Reshaping a minibinder against zebrafish OTU1

The surface we are looking at belongs to the OTU domain of zebrafish ubiquitin thioesterase OTU1, and it runs from a group of helices, across some loops, to a sheet where hydrophobic side chains lie among arginines. An 84-residue minibinder covered it with three helices and a long loop.

The target sequence: VERRVVPADNSCLFTSVNYVMEGGVYDPACASEMRGLIAQIVASDPTAYSEAVLGKTNEEYCTWIRRDDTWGGAIEVSILSKFYQCEICVVDTQTVRVDRFGEDAGYTKRVLLIYDGIHYDPLQKV

The starting binder: ESLQERARRRSRRNKNKSSQIFIRGEPDAEEHIDSIIRIVRDFLIAMFRRANGGGAATAAQRRLRDRLLRRLRREYEESFFGNQ

Structure prediction before any mutation:
Amino acid sequence: VERRVVPADNSCLFTSVNYVMEGGVYDPACASEMRGLIAQIVASDPTAYSEAVLGKTNEEYCTWIRRDDTWGGAIEVSILSKFYQCEICVVDTQTVRVDRFGEDAGYTKRVLLIYDGIHYDPLQKV
Amino acid sequence: ESLQERARRRSRRNKNKSSQIFIRGEPDAEEHIDSIIRIVRDFLIAMFRRANGGGAATAAQRRLRDRLLRRLRREYEESFFGNQ
Repeated sequence: VERRVVPADNSCLFTSVNYVMEGGVYDPACASEMRGLIAQIVASDPTAYSEAVLGKTNEEYCTWIRRDDTWGGAIEVSILSKFYQCEICVVDTQTVRVDRFGEDAGYTKRVLLIYDGIHYDPLQKV
Repeated sequence: ESLQERARRRSRRNKNKSSQIFIRGEPDAEEHIDSIIRIVRDFLIAMFRRANGGGAATAAQRRLRDRLLRRLRREYEESFFGNQ
């Protein structure tokens, strides 16, 4: 695999996920769509996405994630794994671990991201 | 059109481009871990160099780095090969 650098902005998780899910293309327009998708999913299931899970009310979270200056993290990766029906593996260089999202769902597909403590990039299959 | 259907349509259209999706059991998975280990090793080397003000890693830092990389390889192998 090779690391492909996406622009280091507030949406790098979303553009990295889109890159690996959609044929190895950087598409900056995808971030607002993906933030909106996540907000819709979270709003539709307040029992699964309670304040205990989110650290804020469901409504506050949905407003927050739609902003273009907020950073995605583990909650968003977990949601995107279910949406794409694909395990998302994050190689975390800070903990030196592979964090697997969707591992128990029986998915046969997986994608790889790398995280350096601030920034996400896709790992391209070569 | 649902959001899920939109995503599926986009994914099907992009199948004619370079696929970045790994399928469990594909034959070159071991070479993937070698590349991952190399990439993470380079991150750790840079991290220790910054911590040392530009100087090379100490013997203790190299020992820690090597231990962490062995753990990472083991975890990746269990994730991709140990599932039955």

Every structure and binding outcome here was predicted by computer, and none was measured. The binder's first helix lay against target L37 and F83, its loop passed target K109 and K125, and its other helices covered target V91, V96 and V98. Each round mutated the best variant so far, the working design.

We begin with Q4P/K17A, which seemed to help predicted binding. In the first helix, proline brushed target F83 where glutamine had made no steady contact, while alanine loosened the loop's touch on target G23. Binder A7 gained target Y84, and binder S19 gained target Q124 and K125, so the benefit may have been indirect. This became the working design.

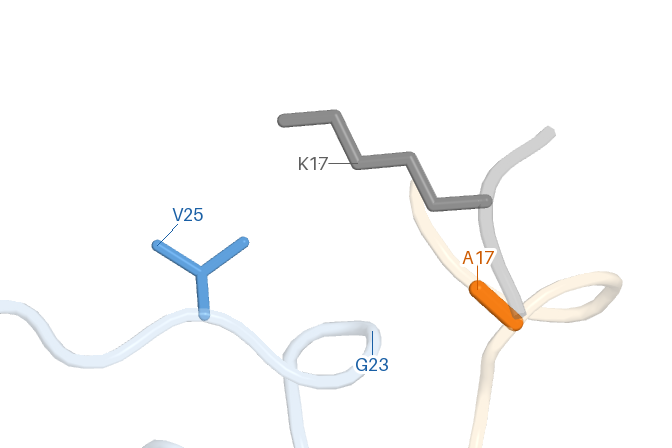
K17A beside target G23 and V25, with the old side chain gray, the new one orange and target residues blue. In every panel, a dashed line is a polar contact in that particular model; the text goes by what most predictions agree on, which may be fewer bonds.

With R6K/F43L, modelled binding appeared unaffected. Lysine dropped the first helix's salt bridge to target E33. In the second helix, phenylalanine had spanned target R3, T93, I114 and D116, and leucine kept only I114. The contacts did not explain this tolerance, and neither mutation was kept.

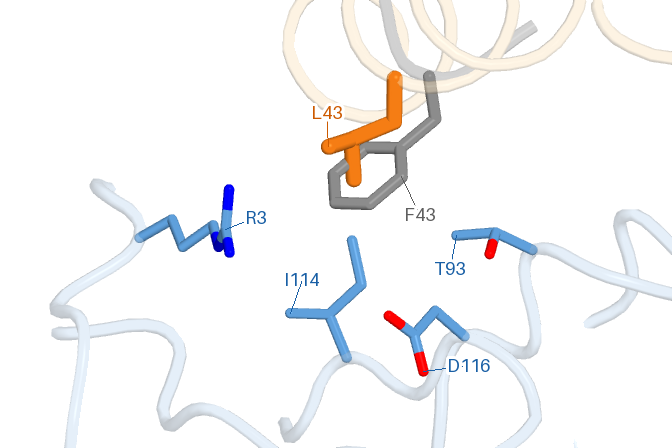
F43L beside target R3, T93, I114 and D116.

After R8T/S19D, computed binding moved downward. Position 8 had no steady contact either way. The loop serine had hydrogen-bonded to target V20, Q124 and K125, whereas aspartate only grazed K125 and the binder shifted. Losing that network was plausibly the cost.

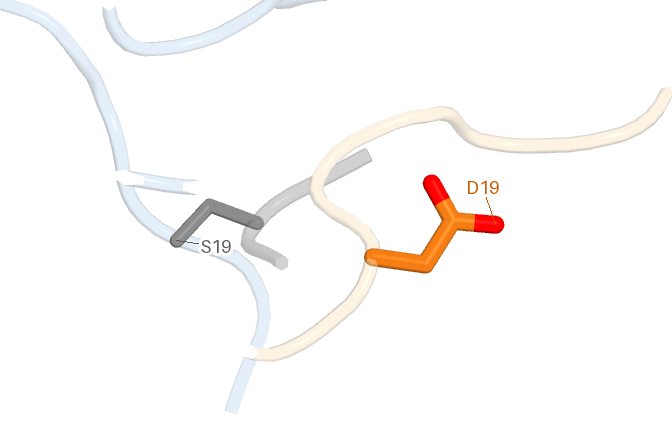
S19D, with the old binder laid onto the new pose.

As for I23F/H32N, predicted binding stayed put. The loop isoleucine had touched target E87, T108, K109 and R110, and phenylalanine retained just K109. Asparagine, like histidine, rested on target V1. A new salt bridge from binder R10 to target D27 may have compensated.

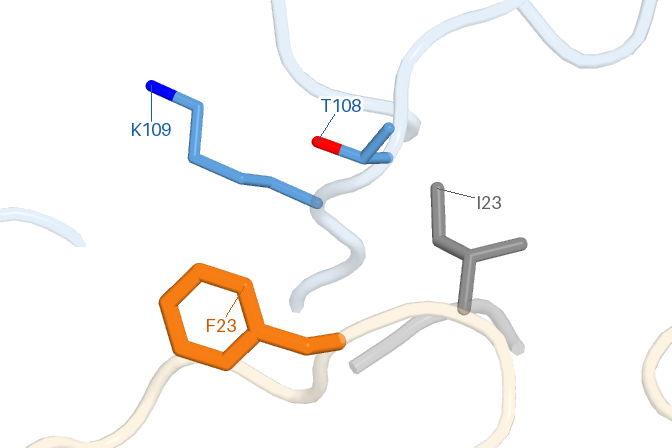
I23F overlaid near target T108 and K109.

The R10K/I36V change seemed to hurt in the model. Lysine traded a salt bridge with target E22 for one with D27. In the second helix, the shorter valine kept target V91 but lost V1 and L112. Either mutation could have been responsible.

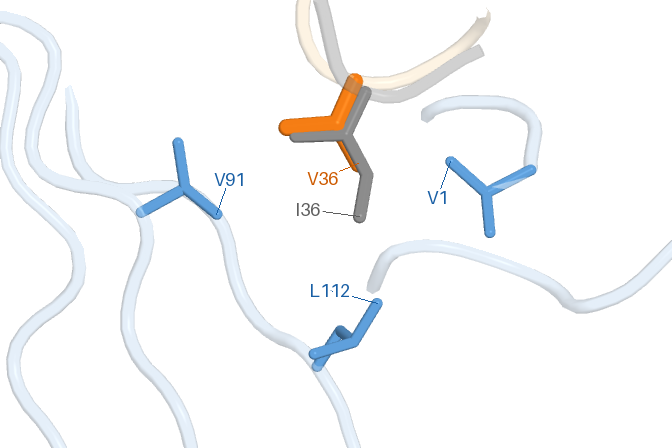
I36V beside target V1, V91 and L112.

In the presence of L3Y/S19Y, predicted binding appeared diminished. Binder L3 had only skimmed the target helices, and tyrosine added hydrogen bonds to target N18 and Y84. In the loop, however, Y19 kept target Q124 while losing V20 and K125, which perhaps outweighed that gain.

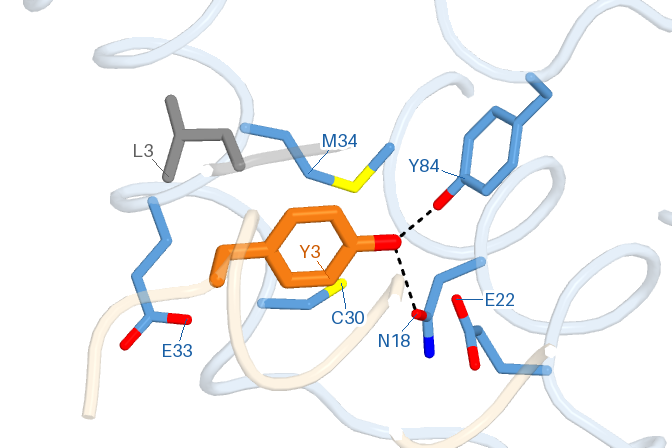
L3Y overlaid near target N18, E33, M34 and Y84.

Per the model, binding after F22N/F43N moved slightly downward. Binder N22 replaced packing against target K109 with a hydrogen bond, and binder N43 kept only target T93 of the ring's four partners. A small polar side chain probably covered that patch less well.

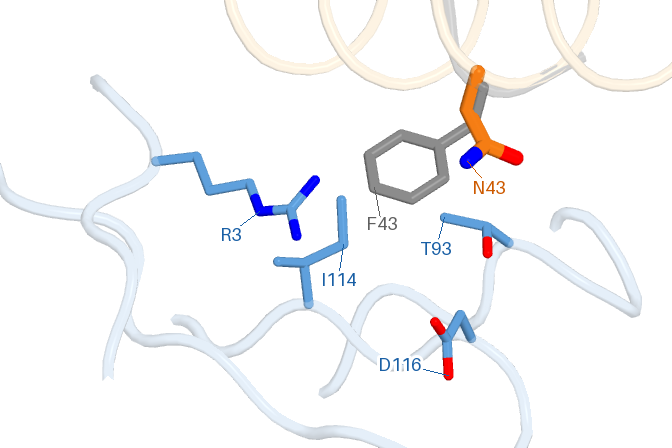
F43N beside target R3, T93, I114 and D116.

For S19Y/F43Y, computed binding went down. Binder Y43 preserved the ring's contacts and added a hydrogen bond to target R3. Binder Y19 exchanged the serine's network for contact with target G23, and the pose shifted. Suspicion again fell on position 19, although it was never changed alone.

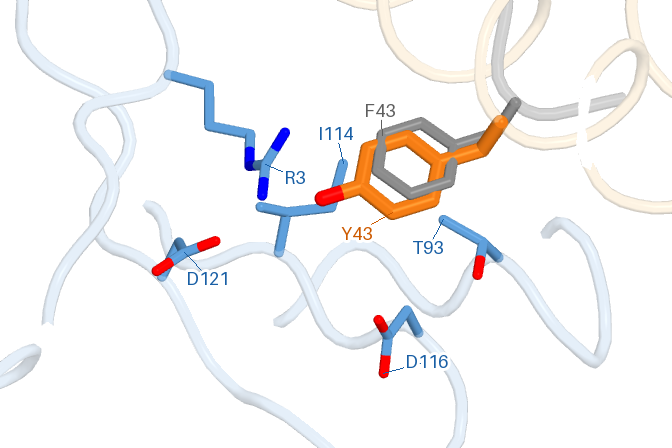
F43Y beside target R3, T93, I114 and D116.

Next, A7I/H32T seemed to help predicted binding. Alanine had touched target F83 and Y84, and isoleucine reached L37 as well, plausibly filling out this hydrophobic patch. Threonine had a lighter touch on target V1 than histidine. Both mutations entered the working design.

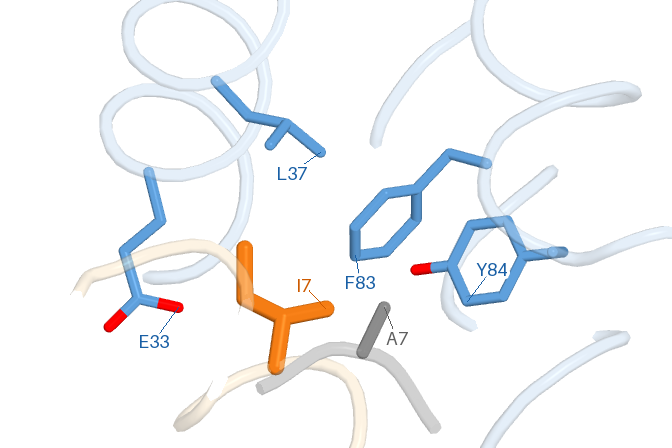
A7I overlaid near target E33, L37, F83 and Y84.

With A17N/S35I, modelled binding appeared greatly diminished. Binder A17 had rested on target G23, and binder S35 had hydrogen-bonded to the backbone of target V1. An isoleucine side chain cannot make that bond, but the variant could not be placed reliably, so the cause stayed uncertain.

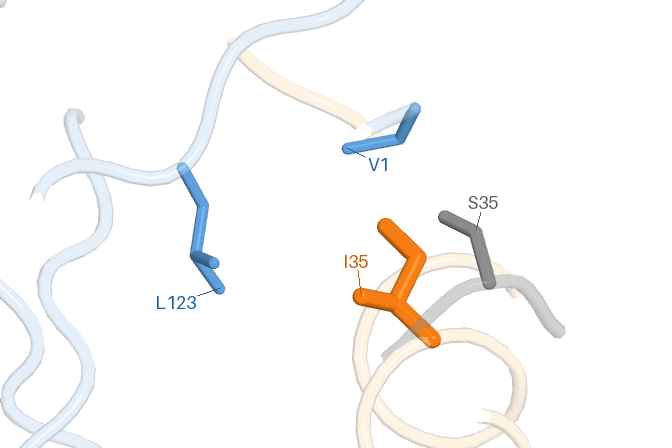
S35I near target V1 and L123.

After S18V/L44Q, predicted binding moved downward. Loop position 18 switched from target M21 to Q124, and neighboring binder S19 lost its bonds to target V20 and Q124. Glutamine bonded to the backbone of target T93, but put a polar group by hydrophobic V96, where leucine may have fitted better.

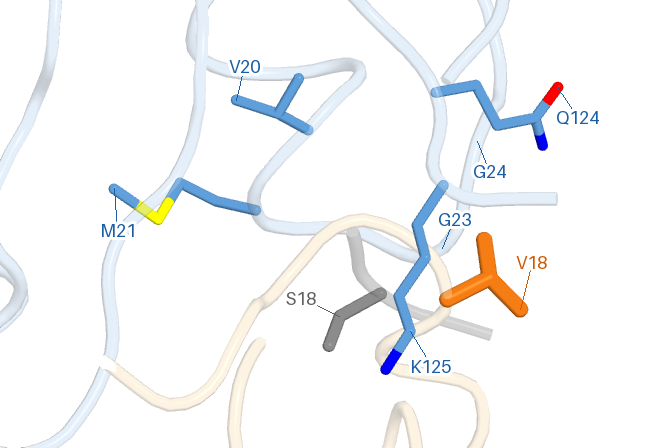
S18V beside target V20, M21, Q124 and K125.

Turning to I39L/Y76R, computed binding fell. Leucine moved the second helix's contact from target V1 and E2 to R3. In the third helix, arginine still lay on target V98, though a charge probably suited that valine less than an aromatic ring had.

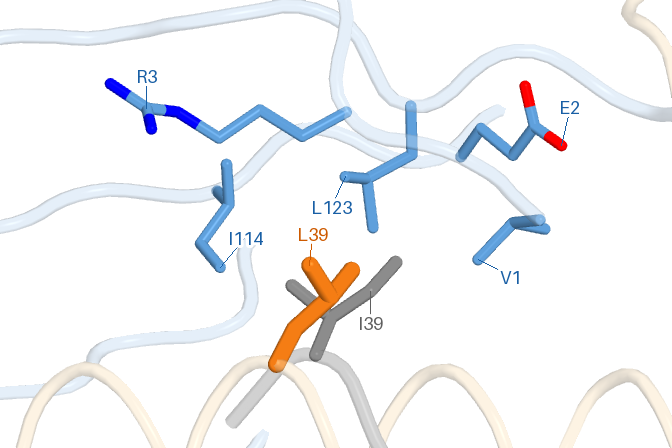
I39L beside target V1, E2 and R3.

The S11W/Q20Y change seemed to do nothing in the model. Tryptophan exchanged a backbone hydrogen bond to target E22 for contacts with M21, Y84 and K109. Binder position 20 left target C86, K109 and V111 for the area around Y19 and Q124. Gains and losses may have cancelled.

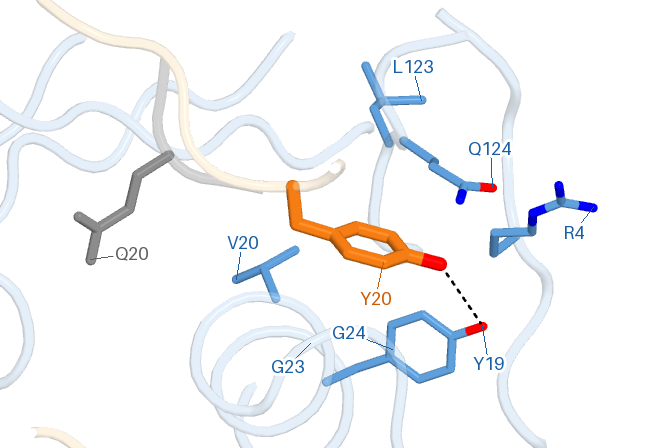
Q20Y overlaid near target Y19, V20, L123 and Q124.

In the presence of P4W/I7Y, predicted binding appeared weaker. Tryptophan extended proline's contact with target L37 to I41 and F83, while tyrosine left L37 and hydrogen-bonded to target N18 and Y84. Binder L3 and R6 both lost target E33, suggesting that the added bulk displaced the first helix.

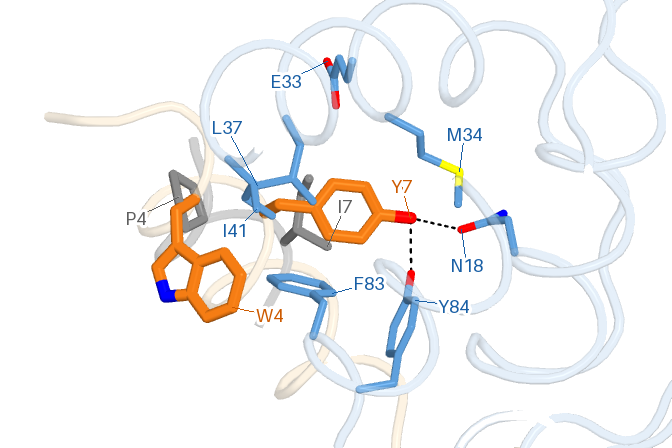
P4W/I7Y beside target N18, L37, I41, F83 and Y84.

Per the model, L68K/S79D moved binding downward. In the third helix, lysine replaced leucine against hydrophobic target V96. Aspartate formed a salt bridge with target R100 but gave up hydrogen bonds to R110. Either charge may have cost more to remove from water than it repaid.

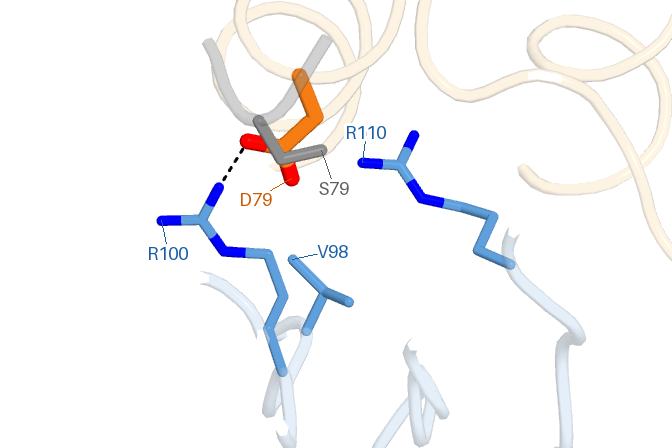
S79D beside target V98, R100 and R110.

As for Q20W/I39V, predicted binding went down sharply. Tryptophan left the glutamine's site by target K109 for much the area tyrosine had occupied, also reaching target R4 and P122. Valine lost isoleucine's packing on target V1 and E2. Since the tyrosine variant was tolerated, either tryptophan's extra bulk or the shortening at 39 could have mattered.

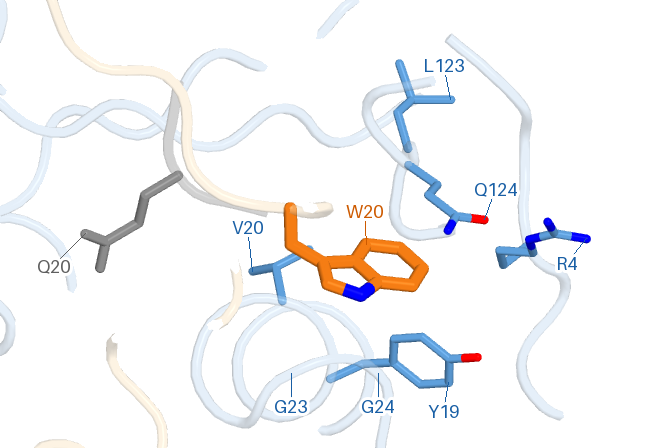
Q20W overlaid near target R4, Y19, V20 and Q124.

The N14H/I23W change seemed to make no difference to computed binding. Histidine kept a hydrogen bond to target E22, though not asparagine's bond to its backbone. Tryptophan, like phenylalanine earlier, retained only target K109, suggesting that binder position 23 was permissive.

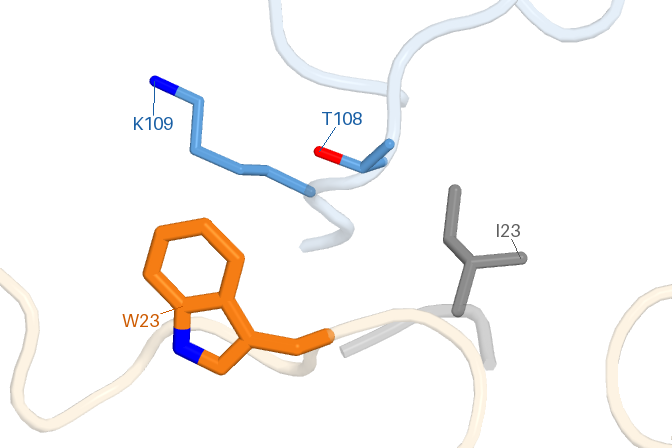
I23W overlaid near target T108 and K109.

With R6Y/V40I, modelled binding appeared much diminished. Tyrosine lost the salt bridge to target E33, and isoleucine pressed on target V91, which valine had only brushed. That bridge had also vanished in the tolerated R6K variant, so the contacts did not readily explain so large a drop.

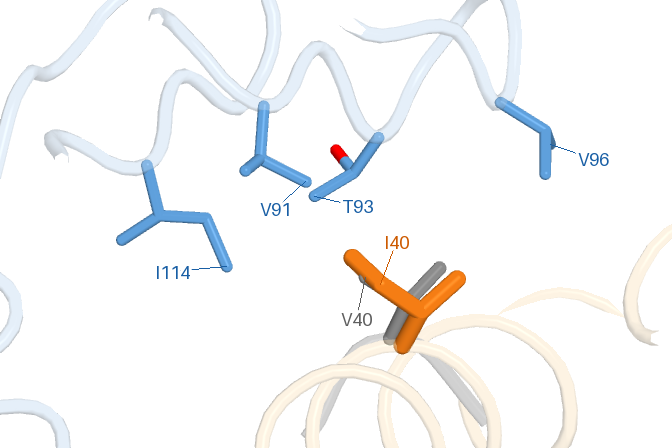
V40I beside target V91, T93, V96 and I114.

After I21Q/S79L, predicted binding moved strongly upward. Loop position 21 switched its backbone hydrogen bond from target R110 to K125 and settled against K109. Leucine kept a backbone bond to target R110 and extended serine's packing on R100 to C89 and R110, plausibly exploiting the arginines' hydrocarbon stems. Both mutations were kept, with their contributions unresolved.

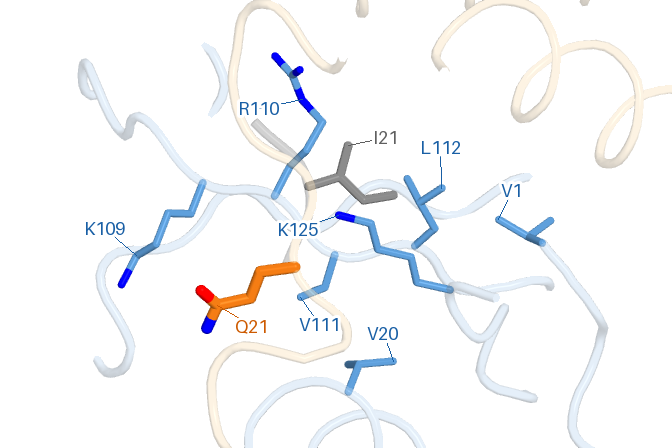
I21Q beside target K109, R110 and K125.

That left Q4P/A7I/K17A/I21Q/H32T/S79L as the best design, with a confidently modelled interface and far better predicted binding than the start.

Its sequence: ESLPERIRRRSRRNKNASSQQFIRGEPDAEETIDSIIRIVRDFLIAMFRRANGGGAATAAQRRLRDRLLRRLRREYEELFFGNQ

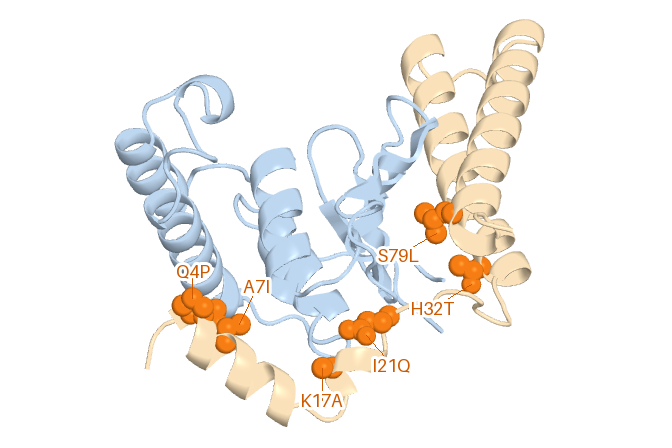
The final complex, with the target pale blue, the binder pale orange and side chains that differ from the start as orange spheres.

So what did this target want? With the caution that mutations always came in pairs, the predictions favored medium-sized aliphatic side chains at binder position 7, against target L37 and F83, and at 79, against target C89, R100 and R110. They favored keeping binder I36, I39, L44, L68 and Y76 as hydrophobic cover for the target's N-terminus and sheet. Around that cover, the best design paired binder R6 and R10 with target E33 and binder E75 with target R97, while its loop made backbone hydrogen bonds to target T108, R110 and K125.

The predictions also favored retaining the small, hydrogen-bonding serines at binder positions 19 and 35. They argued against new charges facing the sheet, paired bulky aromatics at 4 and 7, and enlarging a side chain merely because it would touch more of the target.